# Reading mutations in a minibinder against a beta-lactamase hydrolase-like protein

The target is a beta-lactamase hydrolase-like protein from Rhodobacterales.

Target sequence: MDIRQLTPRYFVAPQIDPSDMEAIRAAGITRILCNRPDAEVPPSHQAEALRAAAEAAGIAFEVQPLTHQTMVPEVIARNRALGADTDDVVLAYCASGTRSTIAWALGQAGRMPGDDIVAAARTGGYDITNIRPALDAPFT

Starting binder sequence: DSELWEWFKKNLWPYFTEEEREETEEDFKELFEELQEEAEEMNEKELKAFRILISAFVGFYLRRYRRGIRESPKEAWEEFLRR

Folding the sequences together gives this model.
Amino acid sequence: MDIRQLTPRYFVAPQIDPSDMEAIRAAGITRILCNRPDAEVPPSHQAEALRAAAEAAGIAFEVQPLTHQTMVPEVIARNRALGADTDDVVLAYCASGTRSTIAWALGQAGRMPGDDIVAAARTGGYDITNIRPALDAPFT
Amino acid sequence: DSELWEWFKKNLWPYFTEEEREETEEDFKELFEELQEEAEEMNEKELKAFRILISAFVGFYLRRYRRGIRESPKEAWEEFLRR
């Protein structure tokens, strides 16, 4: 399990397993945000299987699938509402954490300095410098 | 030359060195012919998001290229989409 911190309350990761939930809870995560579409994974790793494991470990679980073609403003806004605009400590995951990081960054666009957004992603090991121009104004 | 290719040249080609452009231009042209076909199916919101995705992809490609990863832009695009 490879948890990557972006901010004190927002983490991203590659695909997680149902067996990871104790470690995720021990890391202080209180909500998981599933960004991985069910079509990409076998039934054992689809959102509802992960939800069952998370809730059994006392971790809240929310779903906002992200595809590389459909990260449009309304999807980004919902992703932000579920993950960033909450008092929970959130772990968002997709295949590698890349989509989760980009979606977080687009959600923060115009809400914090773009250089700070890029620096936060880099802290987690994600270089999103090439989207820096999109971060100066709200993503709408 | 397609609308998306011209956008790429204006906005993303400047991140490449002259040597990198010479080495990769034909392969990027081929990739962008395929991306243009996808873009023609998109509305304005989808196209805006698609251009952001392509921007992130170019960063991914260049980091790997400069590390010595040997792959075509198309192979790298397919790998990027799996992430």

None of these binders has been made or tested; every structure and binding effect is a computed prediction.

## 1. K45Y/S55V/R82F

Relative to the starting binder, our first template, is the K45Y/S55V/R82F mutant predicted to bind more tightly or more loosely?

Result: Far more loosely, by prediction. In the template, all three positions only graze the target: Lys45 at target Val72 and Glu74, Ser55 at target Asn130 and Ile131, and Arg82 at target Ala95 and Arg99. The mutant cannot be placed reliably on the target, and no single mutation can be blamed.

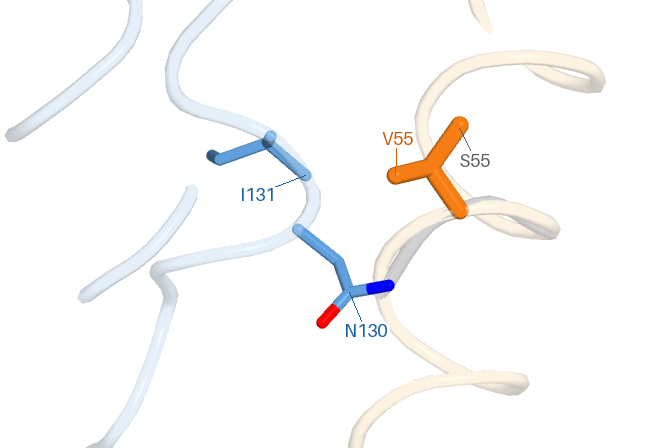
S55V is shown near target Asn130 and Ile131 with the mutant overlaid on the template's pose, the old side chain gray, the new one orange and target residues blue. Only one of the repeated predictions is pictured each time, with dashes for its possible hydrogen bonds; the description keeps to bonds found in a majority of the models.

## 2. P14K/M42L/K48I

A colleague expects P14K/M42L/K48I to bind more poorly than the template. Does the prediction agree?

Result: Yes, predicted binding is far poorer. Binder Pro14 and Met42 have no lasting target contact, while Lys48 rests against target Phe139. That makes K48I a tempting suspect, but with three mutations and no dependable model of the complex, the cause stays open.

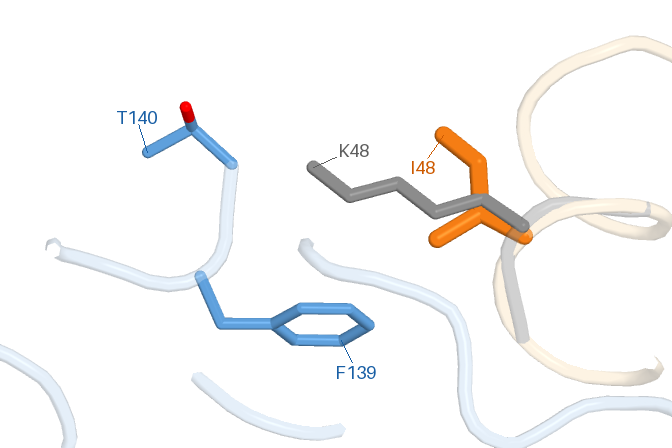
K48I is shown near target Phe139 and Thr140, with the mutant overlaid on the template's pose.

## 3. R82E

How does R82E change predicted binding?

Result: It erodes predicted binding. Arginine and glutamate at this helix 4 position both brush target Ala95 and Arg99, and binder Ser55 gains packing against target Asn130. The charge reversal might look attractive beside a target arginine, and these contacts do not explain the loss.

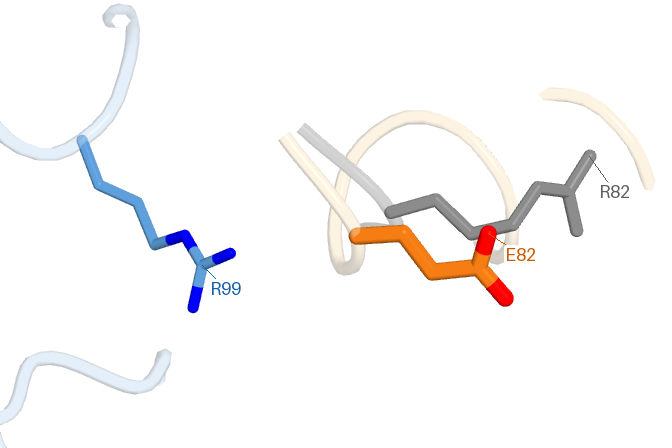
R82E is shown beside target Arg99.

## 4. E38P/K48F/F80Y

Would you expect E38P/K48F/F80Y to destabilise the complex?

Result: Yes, the complex is predicted to be far less stable. Binder Pro38 loses a faint contact with target Gln69, Phe48 reaches target Pro138 as well as Phe139, and Tyr80 stays against target His68. Despite some new packing elsewhere, binder Ile52 loses target Ile131 and Phe139, and binder Arg83 loses its backbone-to-backbone hydrogen bond with target Ser96. Those losses may matter, as may a proline in helix 2, but the effects cannot be separated.

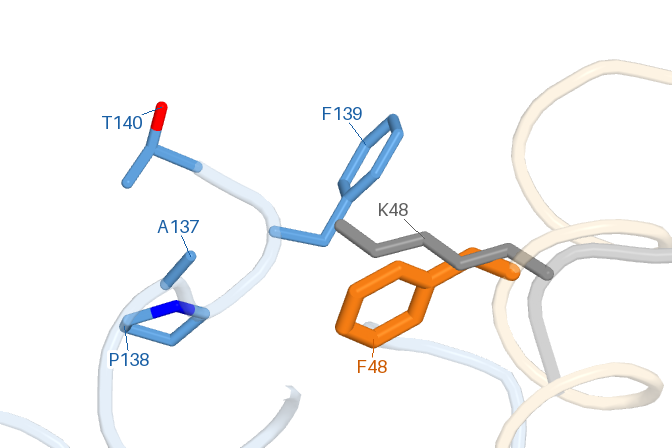
K48F is shown with target Ala137, Pro138, Phe139 and Thr140.

## 5. R83Q

Is the R83Q mutant predicted to be a stronger binder?

Result: Yes, it is predicted to be far stronger, and it becomes the template. Arg83, the binder's last residue, lies against target Ser96 and hydrogen-bonds to it through the backbone. Gln83 keeps all this, adding a side-chain hydrogen bond to Ser96 and packing against target Thr98. Its neutral amide seems well matched to this small, hydroxyl-bearing patch.

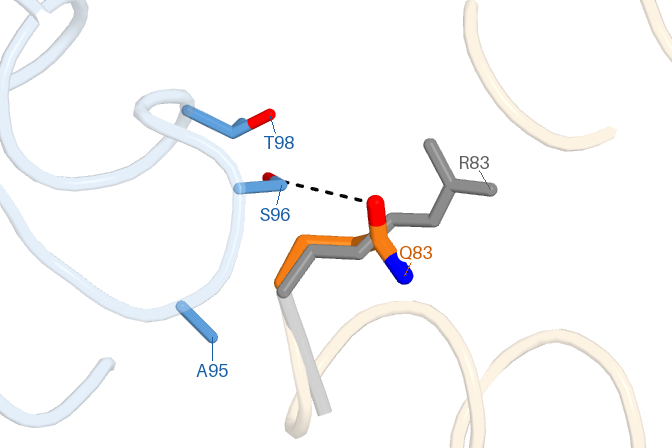
R83Q is shown with target Ala95, Ser96 and Thr98.

## 6. W5Y

Relative to the template, is W5Y modelled as a tighter or a looser binder?

Result: Neither; predicted affinity is about the same, and the template stays. Neither aromatic side chain at this helix 1 position holds a contact with the target. Binder Glu38 gains a hydrogen bond to target Gln69 and binder Ala49 meets target Val72, without evident benefit.

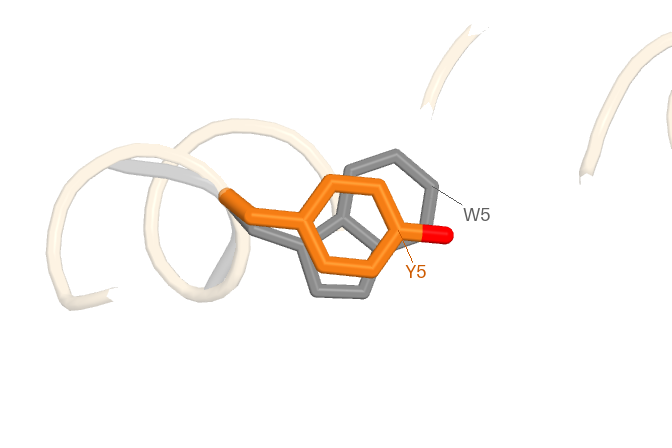
W5Y is shown with no target residue close enough to draw.

## 7. Q83N

Suppose a colleague thinks Q83N weakens binding. Do the predictions bear that out?

Result: Yes, computed binding is far weaker. Binder Asn83 keeps the hydrogen bonds to target Ser96 but loses the packing against target Thr98. Asparagine carries the same amide as glutamine on a chain one carbon shorter, which suggests that reach matters alongside hydrogen bonding. The longer Arg83 also lacks that packing, so length alone seems insufficient.

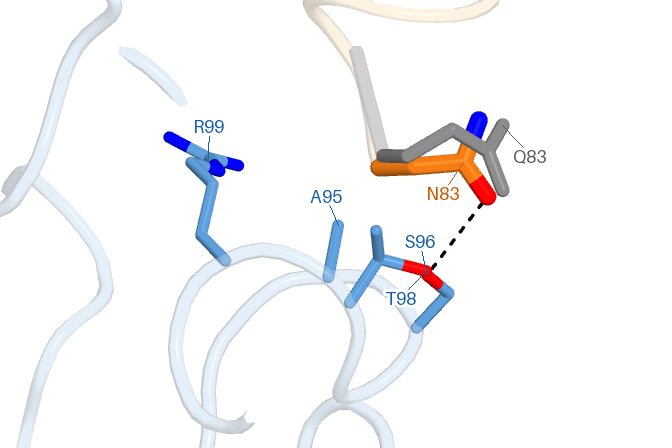
Q83N is shown with target Ala95, Ser96, Thr98 and Arg99.

## 8. I52Y

Briefly, what does I52Y do to modelled binding?

Result: It sharply erodes modelled binding. Binder Ile52, on helix 3, nestles among target Leu106, Ile131, Ala134 and Phe139. The mutant has no trustworthy bound arrangement; tyrosine's large ring and polar hydroxyl probably fit this hydrophobic pocket badly.

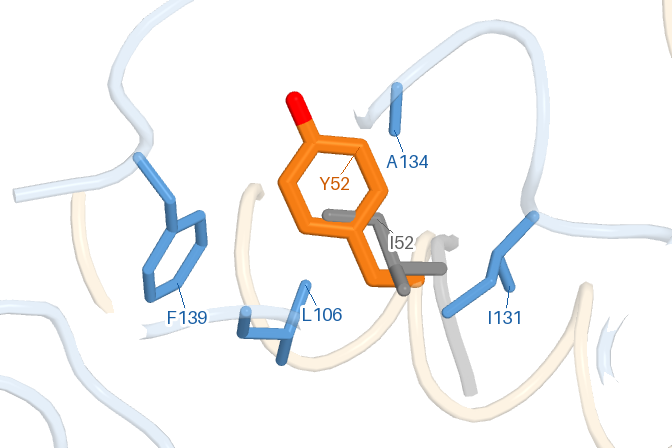
I52Y is shown with target Leu106, Ile131, Ala134 and Phe139.

## 9. I52L

Would you expect I52L to make the complex less stable?

Result: Yes, predicted stability falls steeply. Again the mutant cannot be positioned with confidence. Leucine matches isoleucine in size and is similarly hydrophobic, but branches one carbon farther from the backbone. Together with I52Y, this suggests that the target pocket selects for shape.

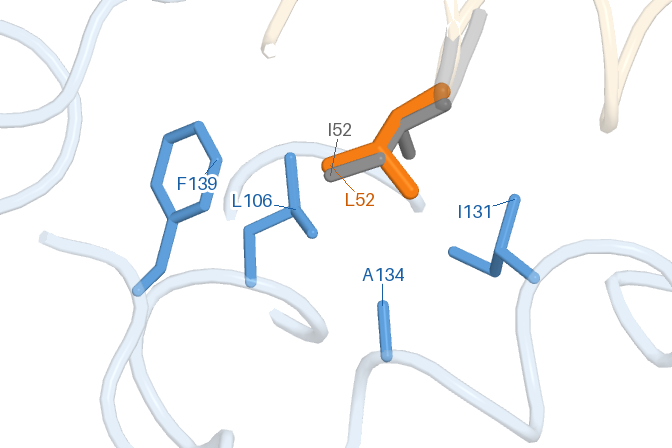
I52L is shown with target Leu106, Ile131, Ala134 and Phe139.

## 10. S55Y/F80H/Q83M

Is S55Y/F80H/Q83M computed to be a stronger binder?

Result: No, it is computed to be much weaker. In the template, binder Ser55 skims target Asn130 and Ile131, and binder Phe80 skims target Thr98 and Ile102. Methionine lacks the amide that binder Gln83 offers target Ser96, a plausible cost, but the mutant's placement is uncertain and any of the mutations could contribute.

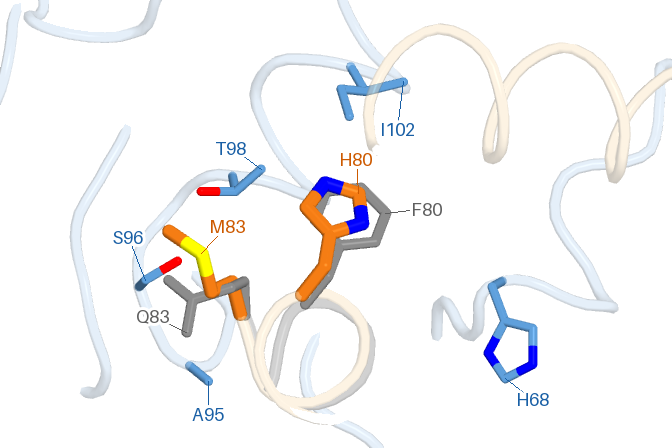
Q83M and F80H are shown with target His68, Ala95, Ser96, Thr98 and Ile102.

## 11. R63Y

Does R63Y tighten or loosen predicted binding relative to the template?

Result: It loosens predicted binding greatly. Binder Arg63, on helix 3, lies against target Asp127, forms a salt bridge with it and hydrogen-bonds to its backbone. Tyr63 keeps no stable target contact, so the long, positively charged side chain appears important. A new backbone hydrogen bond from binder Ser55 to target Asn130 does not compensate.

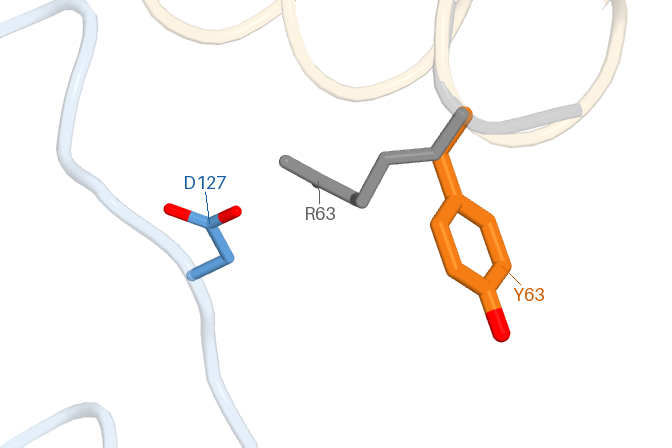
R63Y is shown beside target Asp127.

## 12. A49F

A colleague suspects that A49F binds more poorly than the template. What would you predict?

Result: The prediction sides with the colleague: binding is poorer. Binder Ala49, on helix 3, only brushes target Met71, Val72 and Phe139, whereas Phe49 presses against target His68, Met71, Leu106 and Phe139. The added contacts do not explain the loss, though the ring may crowd a space better suited to a small residue.

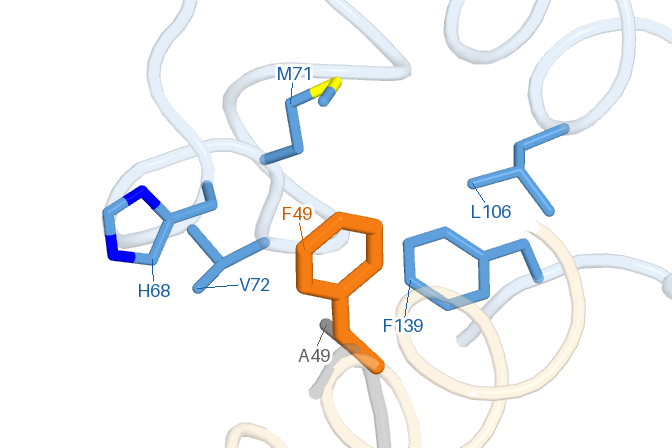
A49F is shown with target His68, Met71, Val72, Leu106 and Phe139.

## 13. E46D/V58L/L81P

In short, how does E46D/V58L/L81P alter expected binding?

Result: Expected binding drops severely. In the template, binder Glu46 rests on target Val72, binder Val58 grazes target Asn130, and binder Leu81 leans on target His68. No reliable complex emerges for the mutant. Proline could distort the end of helix 4, but its effect is not isolated.

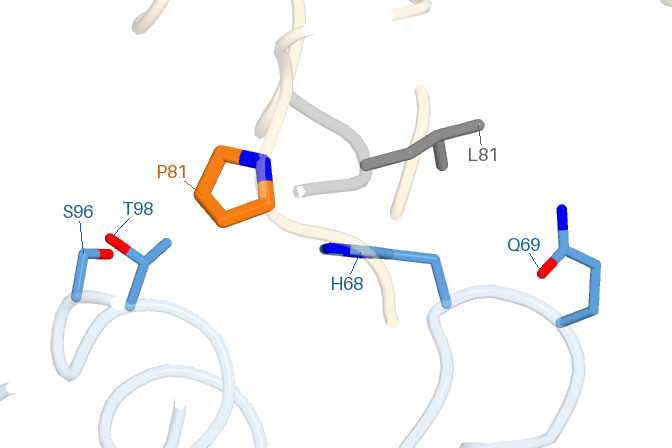
L81P is shown near target His68, Gln69, Ser96 and Thr98, with the mutant overlaid on the template's pose.

## 14. Y15Q

Would you expect Y15Q to destabilise the complex?

Result: No, the complex is predicted to be more stable, and this mutant becomes the template. Binder Tyr15, on helix 1, has only glancing contact with target Asn130, while Gln15 hydrogen-bonds to it. The backbone of binder Ser55 gains a hydrogen bond to the same residue. A flexible amide, able to donate and accept, probably suits this asparagine better than a rigid ring.

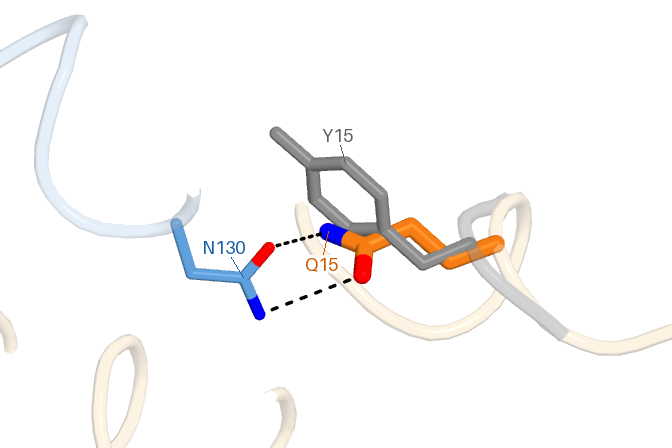
Y15Q is shown beside target Asn130.

## 15. L53P

Is the L53P mutant a stronger binder in the prediction?

Result: No, it is predicted to bind about as well, and the template stays. Binder Pro53 touches target His68, as Leu53 does. Binder Phe80 and Leu81 gain packing against target His68 and Gln69, respectively, while binder Lys48, Phe50 and Ile52 lose target Phe139, His68 and Ala134. Proline usually strains a helix, so this tolerance within helix 3 is surprising; the gains may offset the losses.

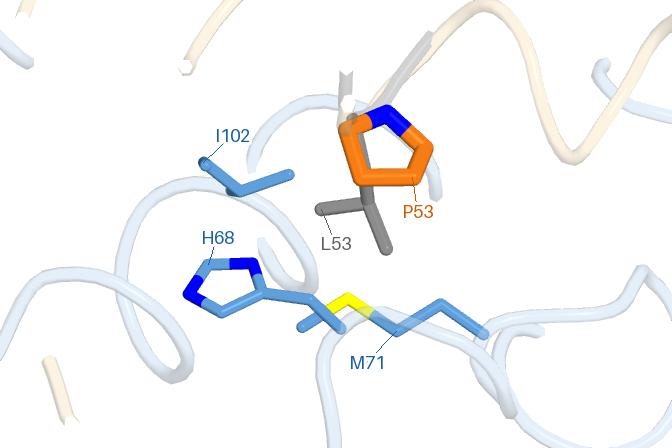
L53P is shown with target His68, Met71 and Ile102.

## 16. S55L

Compared with the template, is S55L predicted to be a tighter or a looser binder?

Result: Neither; predicted affinity is comparable, and the mutation is not kept. Binder Leu55 shifts its packing from target Asn130 to Ile131 but retains the backbone hydrogen bond to Asn130, which needs no particular side-chain group.

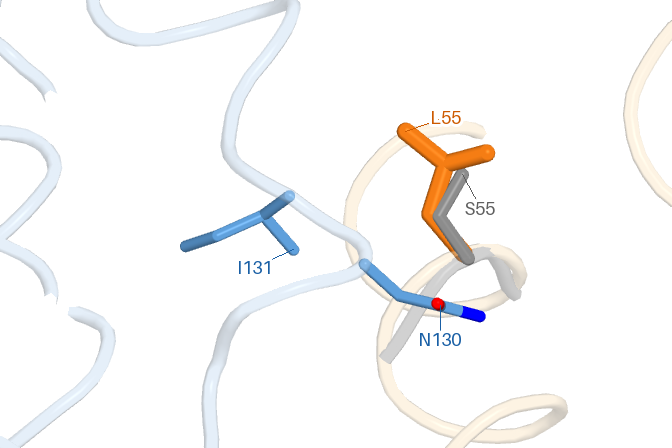
S55L is shown with target Asn130 and Ile131.

## 17. S55A

Is S55A predicted to bind more poorly, as a colleague supposes?

Result: No, predicted binding is similar, and the template is unchanged. Binder Ala55 preserves both the packing and the backbone hydrogen bond with target Asn130. The serine hydroxyl therefore seems dispensable, as S55L also suggests.

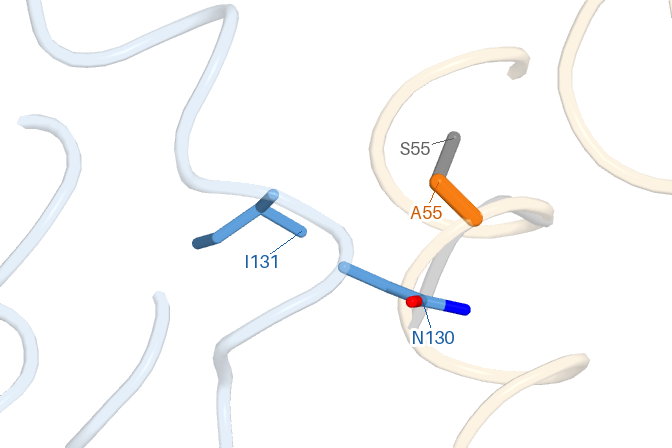
S55A is shown with target Asn130 and Ile131.

## 18. E6R/F50W/L53I

How does E6R/F50W/L53I change predicted binding?

Result: It boosts predicted binding, and all three mutations are carried forward. Binder position 6 has no persistent target contact before or after. On helix 3, Trp50 meets target Gln69 where Phe50 meets His68, and Ile53 keeps target His68 while adding Met71. Binder Ala49 gains target Val72, and binder Phe80 gains packing and a backbone hydrogen bond with target His68, although binder Lys48 leaves target Phe139. A closer fit along the target's His68 loop may explain the gain, but the credit belongs to the set.

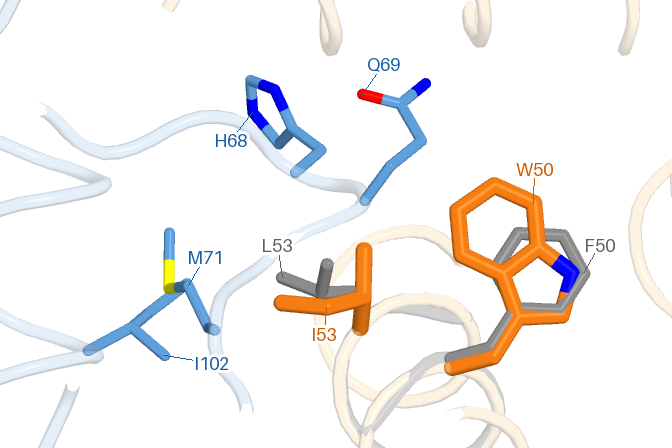
L53I and F50W are shown with target His68, Gln69, Met71 and Ile102.

## What this target wants from a binder

The best design overall carries E6R/Y15Q/F50W/L53I/R83Q. It is predicted to bind far better than the start, with a confidently modelled interface.

Final binder sequence: DSELWRWFKKNLWPQFTEEEREETEEDFKELFEELQEEAEEMNEKELKAWRIIISAFVGFYLRRYRRGIRESPKEAWEEFLRQ

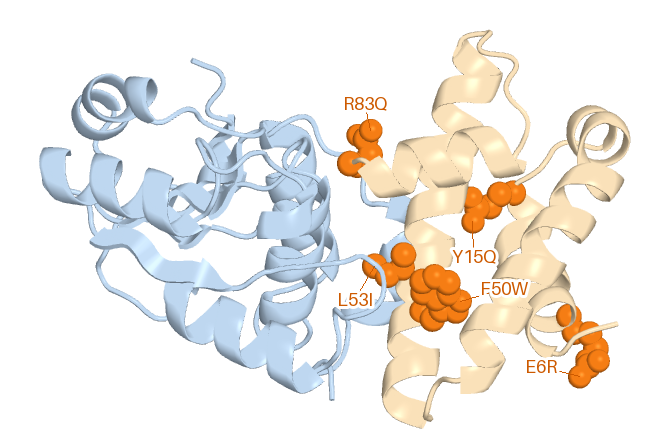
The whole final complex is shown with the target pale blue, the binder pale orange and side chains that differ from the start as orange spheres.

The predictions favor three binder anchors most clearly: isoleucine at 52 for the target's hydrophobic pocket of Leu106, Ile131, Ala134 and Phe139; arginine at 63 to pair with target Asp127; and glutamine at 83 to hydrogen-bond with target Ser96 while reaching Thr98. Glutamine at binder position 15 adds a favorable polar partner for target Asn130.

Along the target loop from His68 to Val72, they favor a largely hydrophobic binder face, with a small residue at 49 and with Trp50 and Ile53, which are supported only as a set with Arg6. Binder Glu46, Phe80 and Leu81 also touch this loop, though none is varied alone. Binder position 55 bonds through its backbone and accepts serine, alanine or leucine.

The binder mutations to avoid, by prediction, are leucine or tyrosine at 52, tyrosine at 63, asparagine at 83, phenylalanine at 49 and glutamate at 82. At an anchor even a conservative swap can be costly, and extra contacts alone do not guarantee better predicted binding.